# Designing a minibinder for an HI0074 family protein

A proline set within a helix, where proline's rigid ring is an uncommon sight, marks this binding site. Around it lies a mixed surface of nonpolar and charged side chains. The target is a bacterial nucleotidyltransferase substrate binding protein of the HI0074 family.

Target sequence: MSANVQLIWKKIEHLRRMRNYLDYSHEQVLRLIPISDWHQLTPENHETLAAFRVRFSEFQEHLGKVMRAIAREEEQSTEPFSFVLLYMEKLGILDSVEQWKMIRELRNAVNHEYEENEQRLSEFFLALTQAAPDLYKCYTRIIEFCTSSYPAAEDLSAGTS

The starting binder has 63 residues, with two helices joined by a loop.

Starting sequence: MEEKKERVIKLAAAAASSSLSYMEYVIESKSLSWEKKMELISLTIRAFRLMMKNYLEEWKSIN

Predicted complex (target, then binder):
């Protein structure tokens, strides 16, 4: 097993934990959606929204890192990142490069526009909750690809001490 | 020209796929009440219909 394949499986294990944390925050935010009165949100509600936003952002970023590591192992271009995305679309890991970019732009808009317009933030959080399952789909497809293409992760977990 | 048509169709298909993925996530939740699930599904269907209306307008504007 190559060192790069070992790194891919380590990144996937990290993604699995991040997926679990994001899933928890996602379900908590769904209890708050739709947000019709921003002023009635409790401090705990604001913590829930912030955790979801951060976990969403980190999950998407780390998905990108795994996709780049896969492209490297498959001897594909890793720069610019748009070539990585095109390759992931070819593999069927992404349905559309355009969709991935729209989700990233949404994430950036939430982070940038925070505290400027309560109605826009409510709309952005609704859209984020709706977009997260597309990232989960990407995650699942990455695992399916790696499982069919690379030596089993069991060798990496053999040192479970 | 043909690139614009391909883009609009791919975005419409992606919107449908995203809506289904989200509704499946909502349905499978163990922490949401059935009433909340139905509320979220209803919101999703309304949002999808609006998105499709906008994509159809964009489609019609392509010469």
């Amino acid at each position: 097993m190559s060192a790069n394949v070992q790194l891919i499986w380590k990144k996937i294990e990290h993604l699995r934990r991040m997926r679990n944390y994001l899933d928890y925050s996602h379900e908590q935010v769904l209890r708050l959606i739709p947000i019709s009165d921003w002023h009635q949100l409790t401090p705990e509600n604001h913590e829930t929204l912030a955790a979801f936003r951060v976990r969403f952002s980190e999950f998407q970023e780390h998905l990108g890192k795994v996709m780049r590591a896969i492209a490297r192992e498959e001897e594909q271009s890793t720069e610019p990142f748009s070539f990585v995305l095109l390759y992931m679309e070819k593999l069927g890991i992404l349905d559309s490069v355009e969709q991935w970019k729209m989700i990233r732009e949404l994430r950036n808009a939430v982070n940038h526009e925070y505290e400027e317009n309560e109605q826009r933030l409510s709309e952005f959080f609704l859209a984020l909750t709706q977009a997260a399952p597309d990232l989960y789909k990407c995650y699942t497809r990455i695992i399916e690809f790696c499982t069919s293409s690379y030596p089993a992760a069991e060798d990496l977990s053999a040192g479970t001490s | 020209m043909e690139e614009k048509k391909e883009r609009v169709i791919k975005l419409a298909a992606a919107a449908a796929s995203s809506s289904l993925s989200y509704m499946e996530y909502v349905i499978e939740s163990k922490s949401l009440s059935w009433e909340k699930k139905m509320e979220l599904i209803s919101l999703t269907i309304r949002a999808f219909r609006l998105m499709m209306k906008n994509y159809l307008e964009e489609w019609k504007s392509i010469n």

All structures and effects here come from comparing computed models, and none is measured. Each variant is built from the running best and compared with it.

## S21N

Problem: Would you expect S21N to destabilise the binder–target complex?

Solution: No, the complex is predicted to be more stable. In the binder's first helix, Ser21 hydrogen-bonds to target Lys137, while the longer Asn21 bonds to target Asp134. Its amide may simply be better placed to meet that carboxylate. Binder Ser17 also lets go of Lys137, and binder Ala14 settles against target Gln99. S21N is carried forward.

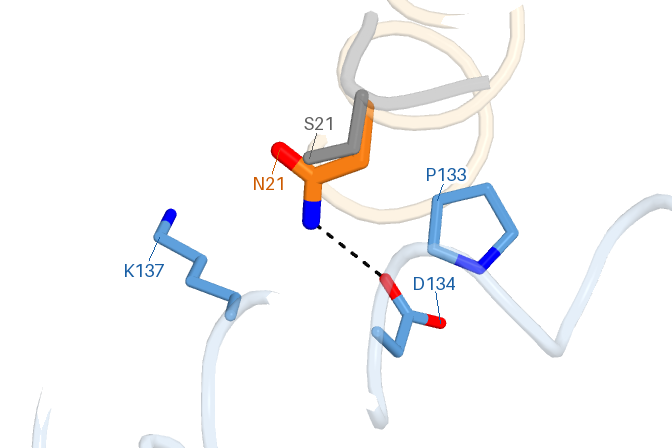
S21N near target Pro133, Asp134 and Lys137, with the old side chain gray, the new one orange and target residues blue. Each close-up shows one of several predicted models, with close polar atoms joined by dashes; a bond that most other predictions lack is treated as absent in the text.

## L40K

Problem: Does L40K reduce binding to the target?

Solution: Yes, predicted binding falls sharply. Leu40, in the binder's second helix, rests against target Leu30 and Ile33. With lysine there, the binder has no reliably modelled position on the target. A charge is probably costly to bury against this nonpolar patch, and Leu40 stays.

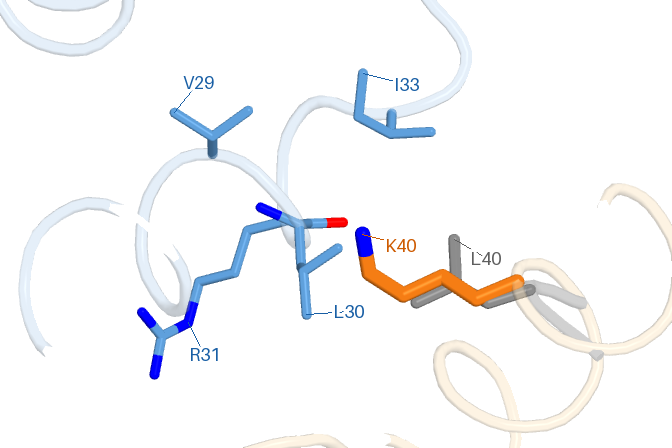
L40K laid onto the earlier design's pose, near target Val29, Leu30, Arg31 and Ile33.

## K10R/Y22F/M51K

Problem: How does the K10R/Y22F/M51K variant stack up against the running best on binding?

Solution: It is predicted to come out ahead. In the first helix, Phe22 keeps tyrosine's contacts with target Leu30, Thr129, Gln130 and Pro133. Binder positions 10 and 51 have no consistent target partner before or after, and binder Leu11 loses target Met102. Shedding a hydroxyl may suit the ring's snug surroundings, but the contacts show no clear cause and no single change can take the credit. All three are carried forward.

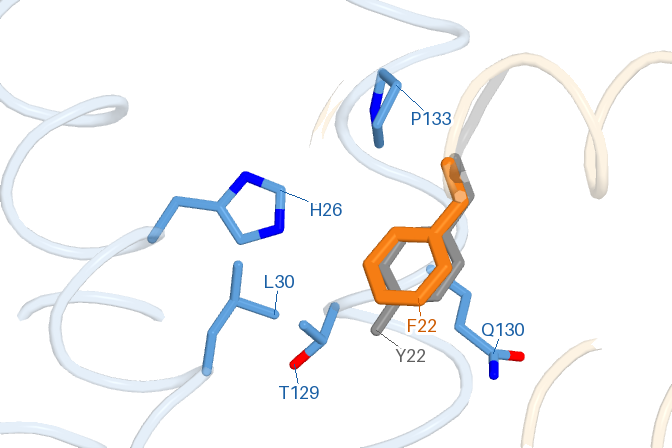
Y22F among target His26, Leu30, Thr129, Gln130 and Pro133.

## S29Y/S31D/L32Y

Problem: Would you expect S29Y/S31D/L32Y to destabilise the complex?

Solution: Yes, the complex is likely much less stable. Both serines of the binder's loop hydrogen-bond to target Glu27, and Ser31 also makes a backbone bond with target Arg31. Tyr29 merely leans on Glu27, while Asp31 brings a like charge close to it.

Tyr32 keeps leucine's contact with target Leu30, reaches Arg31 and bonds to the Glu27 backbone. Elsewhere, binder Tyr25 and Leu43 lose contacts. Repulsion and lost serine bonds plausibly outweigh the added surface, and the variant is dropped.

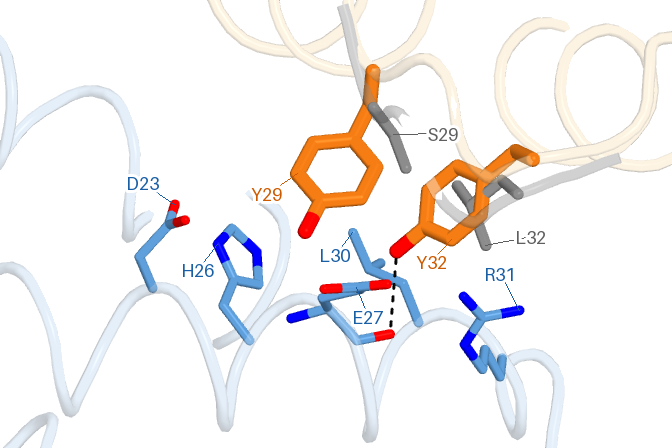
L32Y and S29Y beside target Asp23, His26, Glu27, Leu30 and Arg31.

## F22Y/S29P

Problem: Does F22Y/S29P reduce binding to the target?

Solution: Yes, by a wide margin in the prediction. The restored Tyr22 hydrogen-bonds to target His26 and the Thr129 backbone, but gives up target Leu30 and Gln130. Pro29 loses serine's bond to target Glu27. Despite new contacts elsewhere, binder Asn21 and Tyr25 lose their bonds to target Asp134 and Asp23.

The starting design also has Tyr22, so proline distorting the loop is a reasonable suspicion, though it is not tested alone. Neither change is kept.

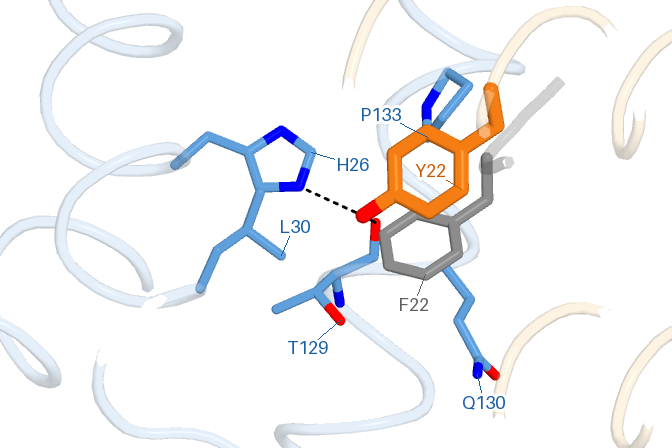
F22Y among target His26, Leu30, Thr129, Gln130 and Pro133.

## L32K/T44I

Problem: How does L32K/T44I compare with the running best on binding?

Solution: It falls behind in the prediction. The binder adopts a different pose, and Lys32 in its loop finds no lasting replacement for leucine's contact with target Leu30. In the second helix, Thr44 grazes target Gln130, whereas Ile44 grazes target Met102. Losing the nonpolar cover over Leu30 may be responsible. The pair is set aside.

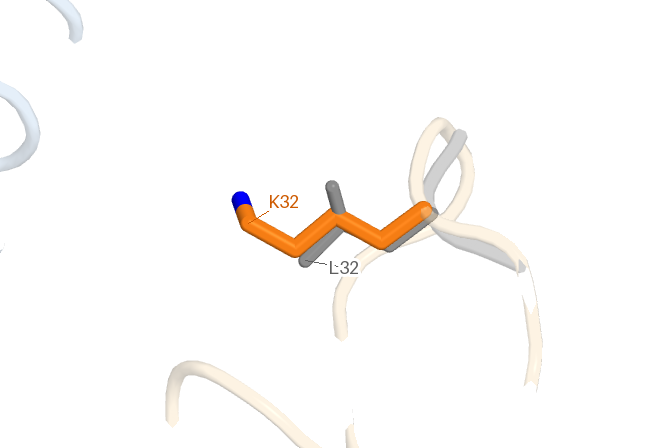
L32K with the old binder laid onto the new pose, where no target residue is close enough to be drawn.

## K36Q

Problem: Would you expect K36Q to destabilise the complex?

Solution: Yes, the modelled complex is far less stable. Lys36, in the binder's second helix, lies along target Arg31 and hydrogen-bonds to the backbone of target Ile33. The shorter, neutral glutamine keeps neither contact. The pose shifts, binder Leu40 leaves Ile33, and binder Arg7 and Leu11 leave target Glu98. Lysine's reach and charged tip appear to hold the binder in register, and Lys36 stays.

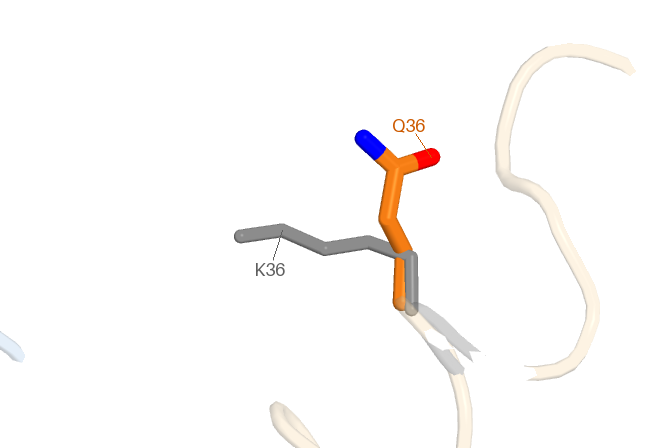
K36Q with the old binder laid onto the new pose, with no target residue near enough to show.

## E39Q

Problem: Does E39Q reduce binding to the target?

Solution: No, predicted binding holds. Glu39 in the second helix only brushes target Pro34, and Gln39 brushes both Pro34 and Ile33. Binder Leu43 slips off target Leu126 without evident cost. The charge seems unimportant at this edge, and the running best is unchanged.

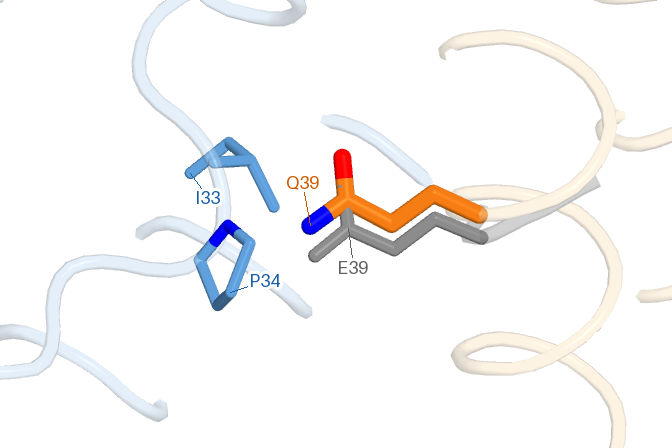
E39Q next to target Ile33 and Pro34.

## Y25S/L32N/T44N

Problem: Where does Y25S/L32N/T44N stand against the running best on binding?

Solution: It is predicted to trail far behind. Tyr25, in the first helix, hydrogen-bonds to the side chain and backbone of target Asp23, and nestles among target His26, Leu30, Pro133 and Tyr136. The variant sits differently, with Ser25 against target Arg120 and Phe124. Binder Asn32 loses Leu30, and binder Asn44 meets target Met102 instead of Gln130. Removing both the ring and the leucine probably leaves too little to hold the original site. None of these changes is kept.

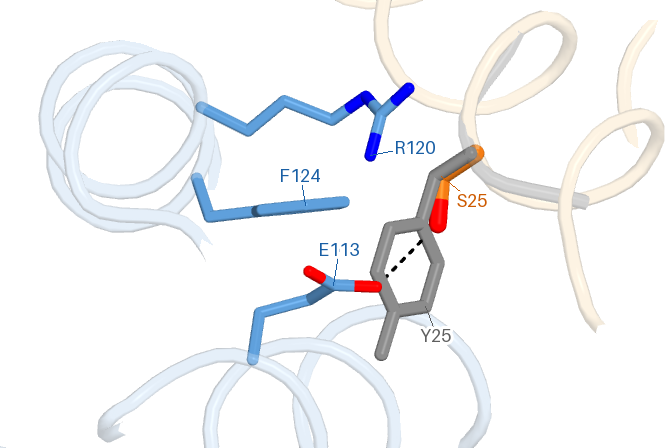
Y25S with the old binder laid onto the new pose, near target Glu113, Arg120 and Phe124.

## L43I

Problem: Would you expect L43I to destabilise the complex?

Solution: No, stability likely stays about the same. In the second helix, either side chain rests on target Pro34 and Leu126. This nonpolar spot seems indifferent to where the side chain branches. Leu43 remains.

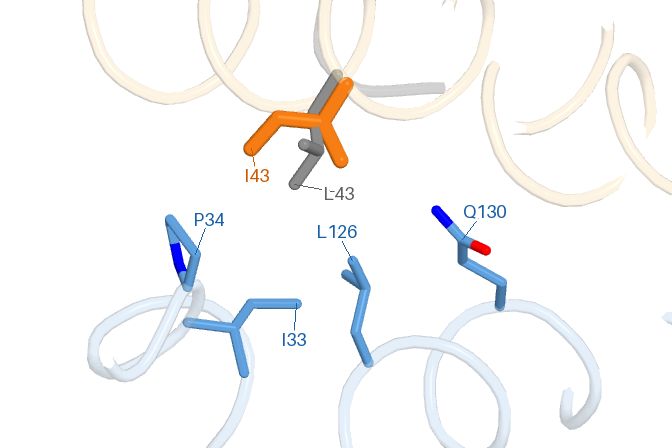
L43I near target Ile33, Pro34, Leu126 and Gln130.

## A14H

Problem: Does A14H reduce binding to the target?

Solution: No, binding is expected to hold. Ala14 in the first helix lightly touches target Gln99, while the larger histidine reaches target Asp95 and Ser96. Binder Leu43 loses target Leu126. There appears to be room for a ring but no net reward, so Ala14 stays.

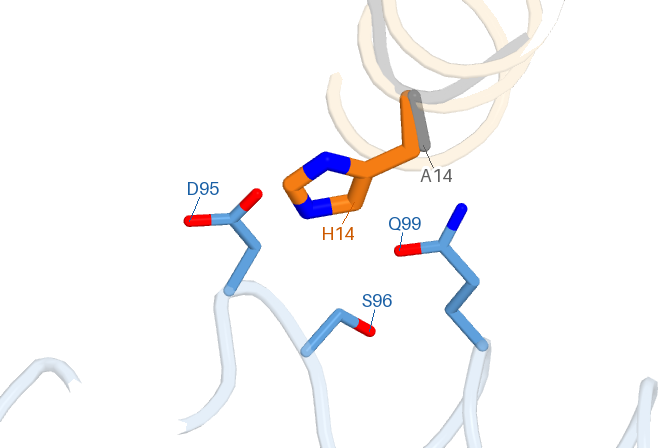
A14H beside target Asp95, Ser96 and Gln99.

## S31Q

Problem: How does S31Q stack up against the running best on binding?

Solution: The two are roughly level in the prediction. In the binder's loop, Gln31 trades serine's hydrogen bond to target Glu27 for simple contact and still bonds to target Arg31. Binder Leu43 again loses target Leu126. A neutral polar side chain of either length seems acceptable between these opposite charges. Ser31 is retained.

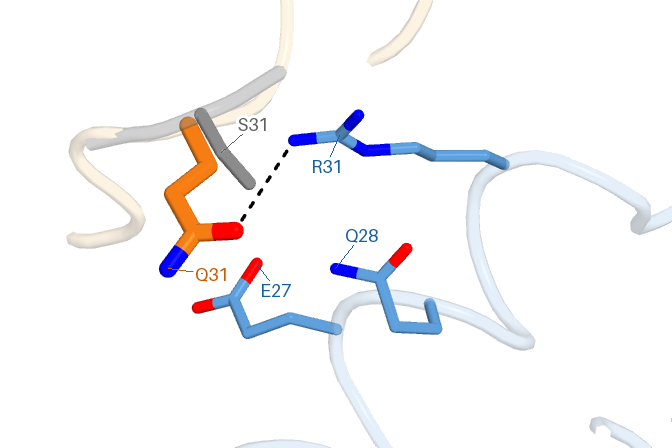
S31Q near target Glu27, Gln28 and Arg31.

## E39A

Problem: Would you expect E39A to destabilise the complex?

Solution: No, computed stability is about the same. Alanine gives up glutamate's faint contact with target Pro34. Together with E39Q, this suggests that binder position 39 contributes little. The running best keeps Glu39.

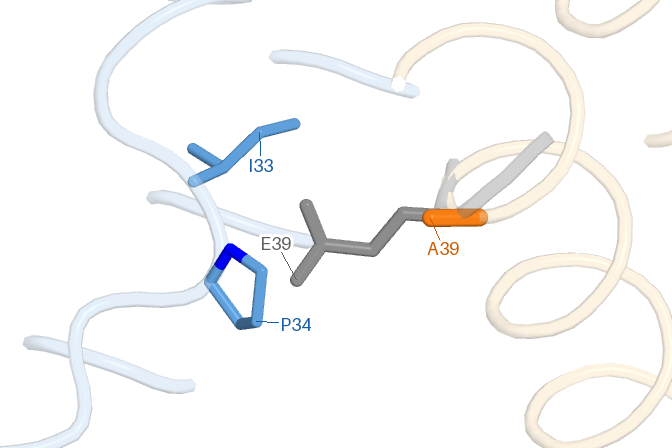
E39A next to target Ile33 and Pro34.

## R7L/S18T/K36Q

Problem: Does R7L/S18T/K36Q reduce binding to the target?

Solution: Yes, predicted binding drops. In the first helix, Leu7 cannot form arginine's salt bridge with target Glu98, and binder Leu11 also loses that residue. Thr18 keeps serine's hydrogen bond to target Asp134, presses against it and adds a bond to target Gln99. Binder Gln36 only skims target Arg31 and loses the Ile33 backbone bond. Since K36Q is harmful alone, it is the likeliest cause. The variant is discarded.

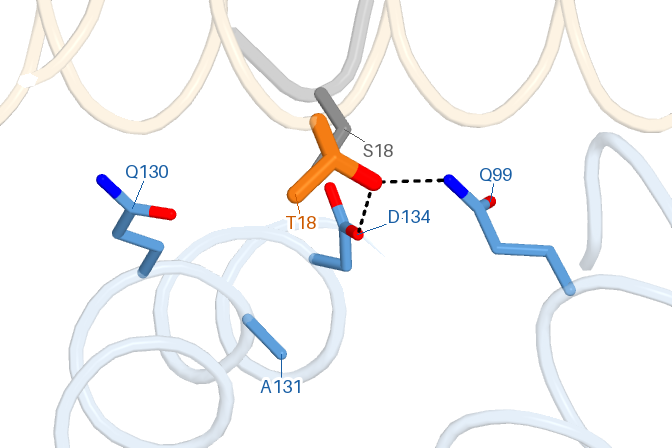
S18T among target Gln99, Gln130, Ala131 and Asp134.

## S18H/Y25Q/K30Y

Problem: How does S18H/Y25Q/K30Y compare with the running best on binding?

Solution: It is modelled to be far behind. Binder His18 preserves the bond to target Asp134. Binder Gln25 still touches target His26, Pro133 and Tyr136, but loses Leu30 and the bonds to Asp23. In the loop, Tyr30 meets target Glu27, where lysine has no regular partner. Binder Leu32 gains target Arg31, while binder Arg7 loses its salt bridge. Losing tyrosine's ring and hydroxyl is a plausible cause, though not an isolated one. The running best stands.

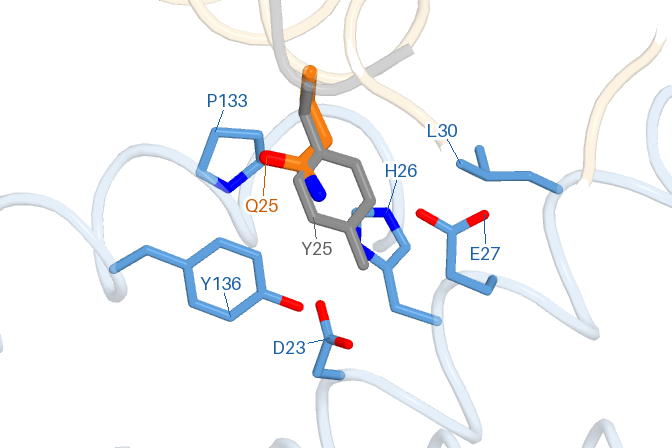
Y25Q among target Asp23, His26, Glu27, Leu30, Pro133 and Tyr136.

## L11Q/S18T

Problem: Would you expect L11Q/S18T to destabilise the complex?

Solution: No, the complex is likely stabilised. In the first helix, Leu11 only rests on target Glu98, whereas Gln11 also hydrogen-bonds to it and touches target Met102. Thr18 again bonds to target Gln99 as well as Asp134. Binder Asn21 gains a bond to the target's Pro133 backbone, and binder Thr44 gains one to target Gln130.

In exchange, binder Arg7 loses its salt bridge, and binder Tyr25 loses target Leu30 and the Asp23 backbone. A better match to this polar face probably explains the gain, which belongs to the pair. Both changes are carried forward.

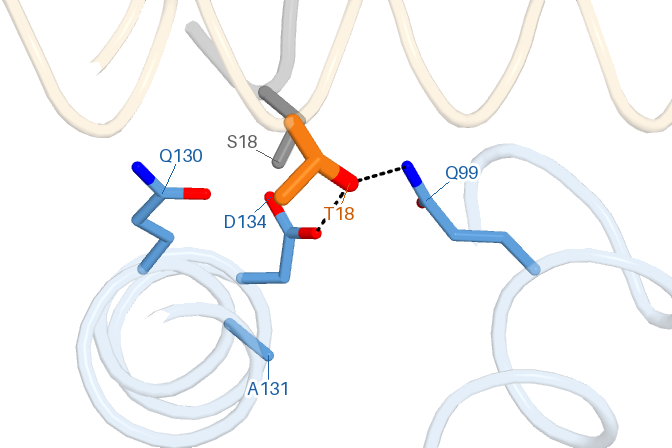
S18T near target Gln99, Gln130, Ala131 and Asp134.

## S29N

Problem: Does S29N reduce binding to the target?

Solution: Yes, predicted binding weakens. Ser29 now only grazes target Glu27, and Asn29 has no persistent partner. Binder Ser31 loses its bond to target Arg31, and binder Thr44 its bond to target Gln130. So faint a direct contact hardly explains the drop, and serine may instead help shape the loop. Ser29 stays.

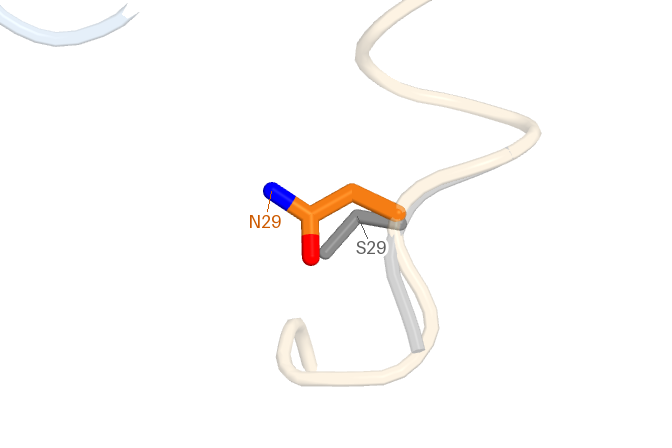
S29N with the old binder laid onto the new pose, with no target residue close enough to appear.

## The resulting design

The overall best is the L11Q/S18T variant, which carries K10R/L11Q/S18T/S21N/Y22F/M51K relative to the start. Its predicted binding is far better than the starting design's, and its interface is modelled with confidence.

Final sequence: MEEKKERVIRQAAAAASTSLNFMEYVIESKSLSWEKKMELISLTIRAFRLKMKNYLEEWKSIN

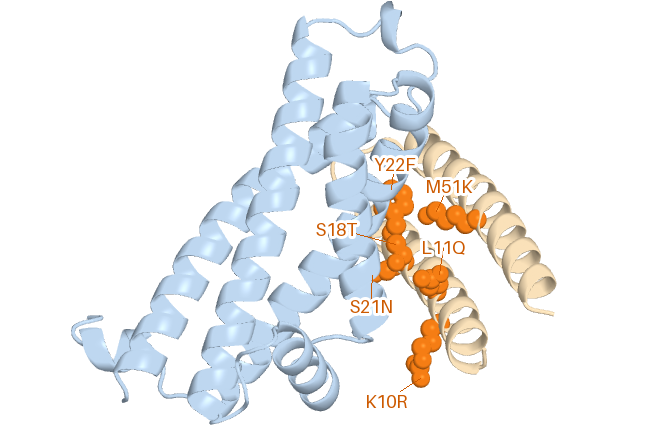
The whole final complex, with the target pale blue, the binder pale orange and side chains that differ from the start as orange spheres.

## What this target wants

The predictions favor nonpolar cover for target Leu30, Ile33, Pro34 and Leu126, supplied by binder Leu32, Leu40 and either leucine or isoleucine at 43. They favor aromatic rings around target Pro133, with binder Phe22 beside Tyr25, whose hydroxyl can reach target Asp23.

On the polar face, they favor neutral hydrogen-bonding side chains: binder Gln11 at target Glu98, Thr18 at Gln99 and Asp134, and Asn21 at Asp134 and the Pro133 backbone. In and near the binder's loop, they favor serine at 29, serine or glutamine at 31, and Lys36 reaching the target's Ile33 backbone. Binder positions 14 and 39 appear tolerant.

The clearest things to avoid, each modelled alone, are lysine at binder position 40, glutamine at 36 and asparagine at 29. With less certainty, since these come from combined changes, the predictions also disfavor replacing binder Tyr25 or Leu32, putting proline at 29, and placing an acid beside target Glu27.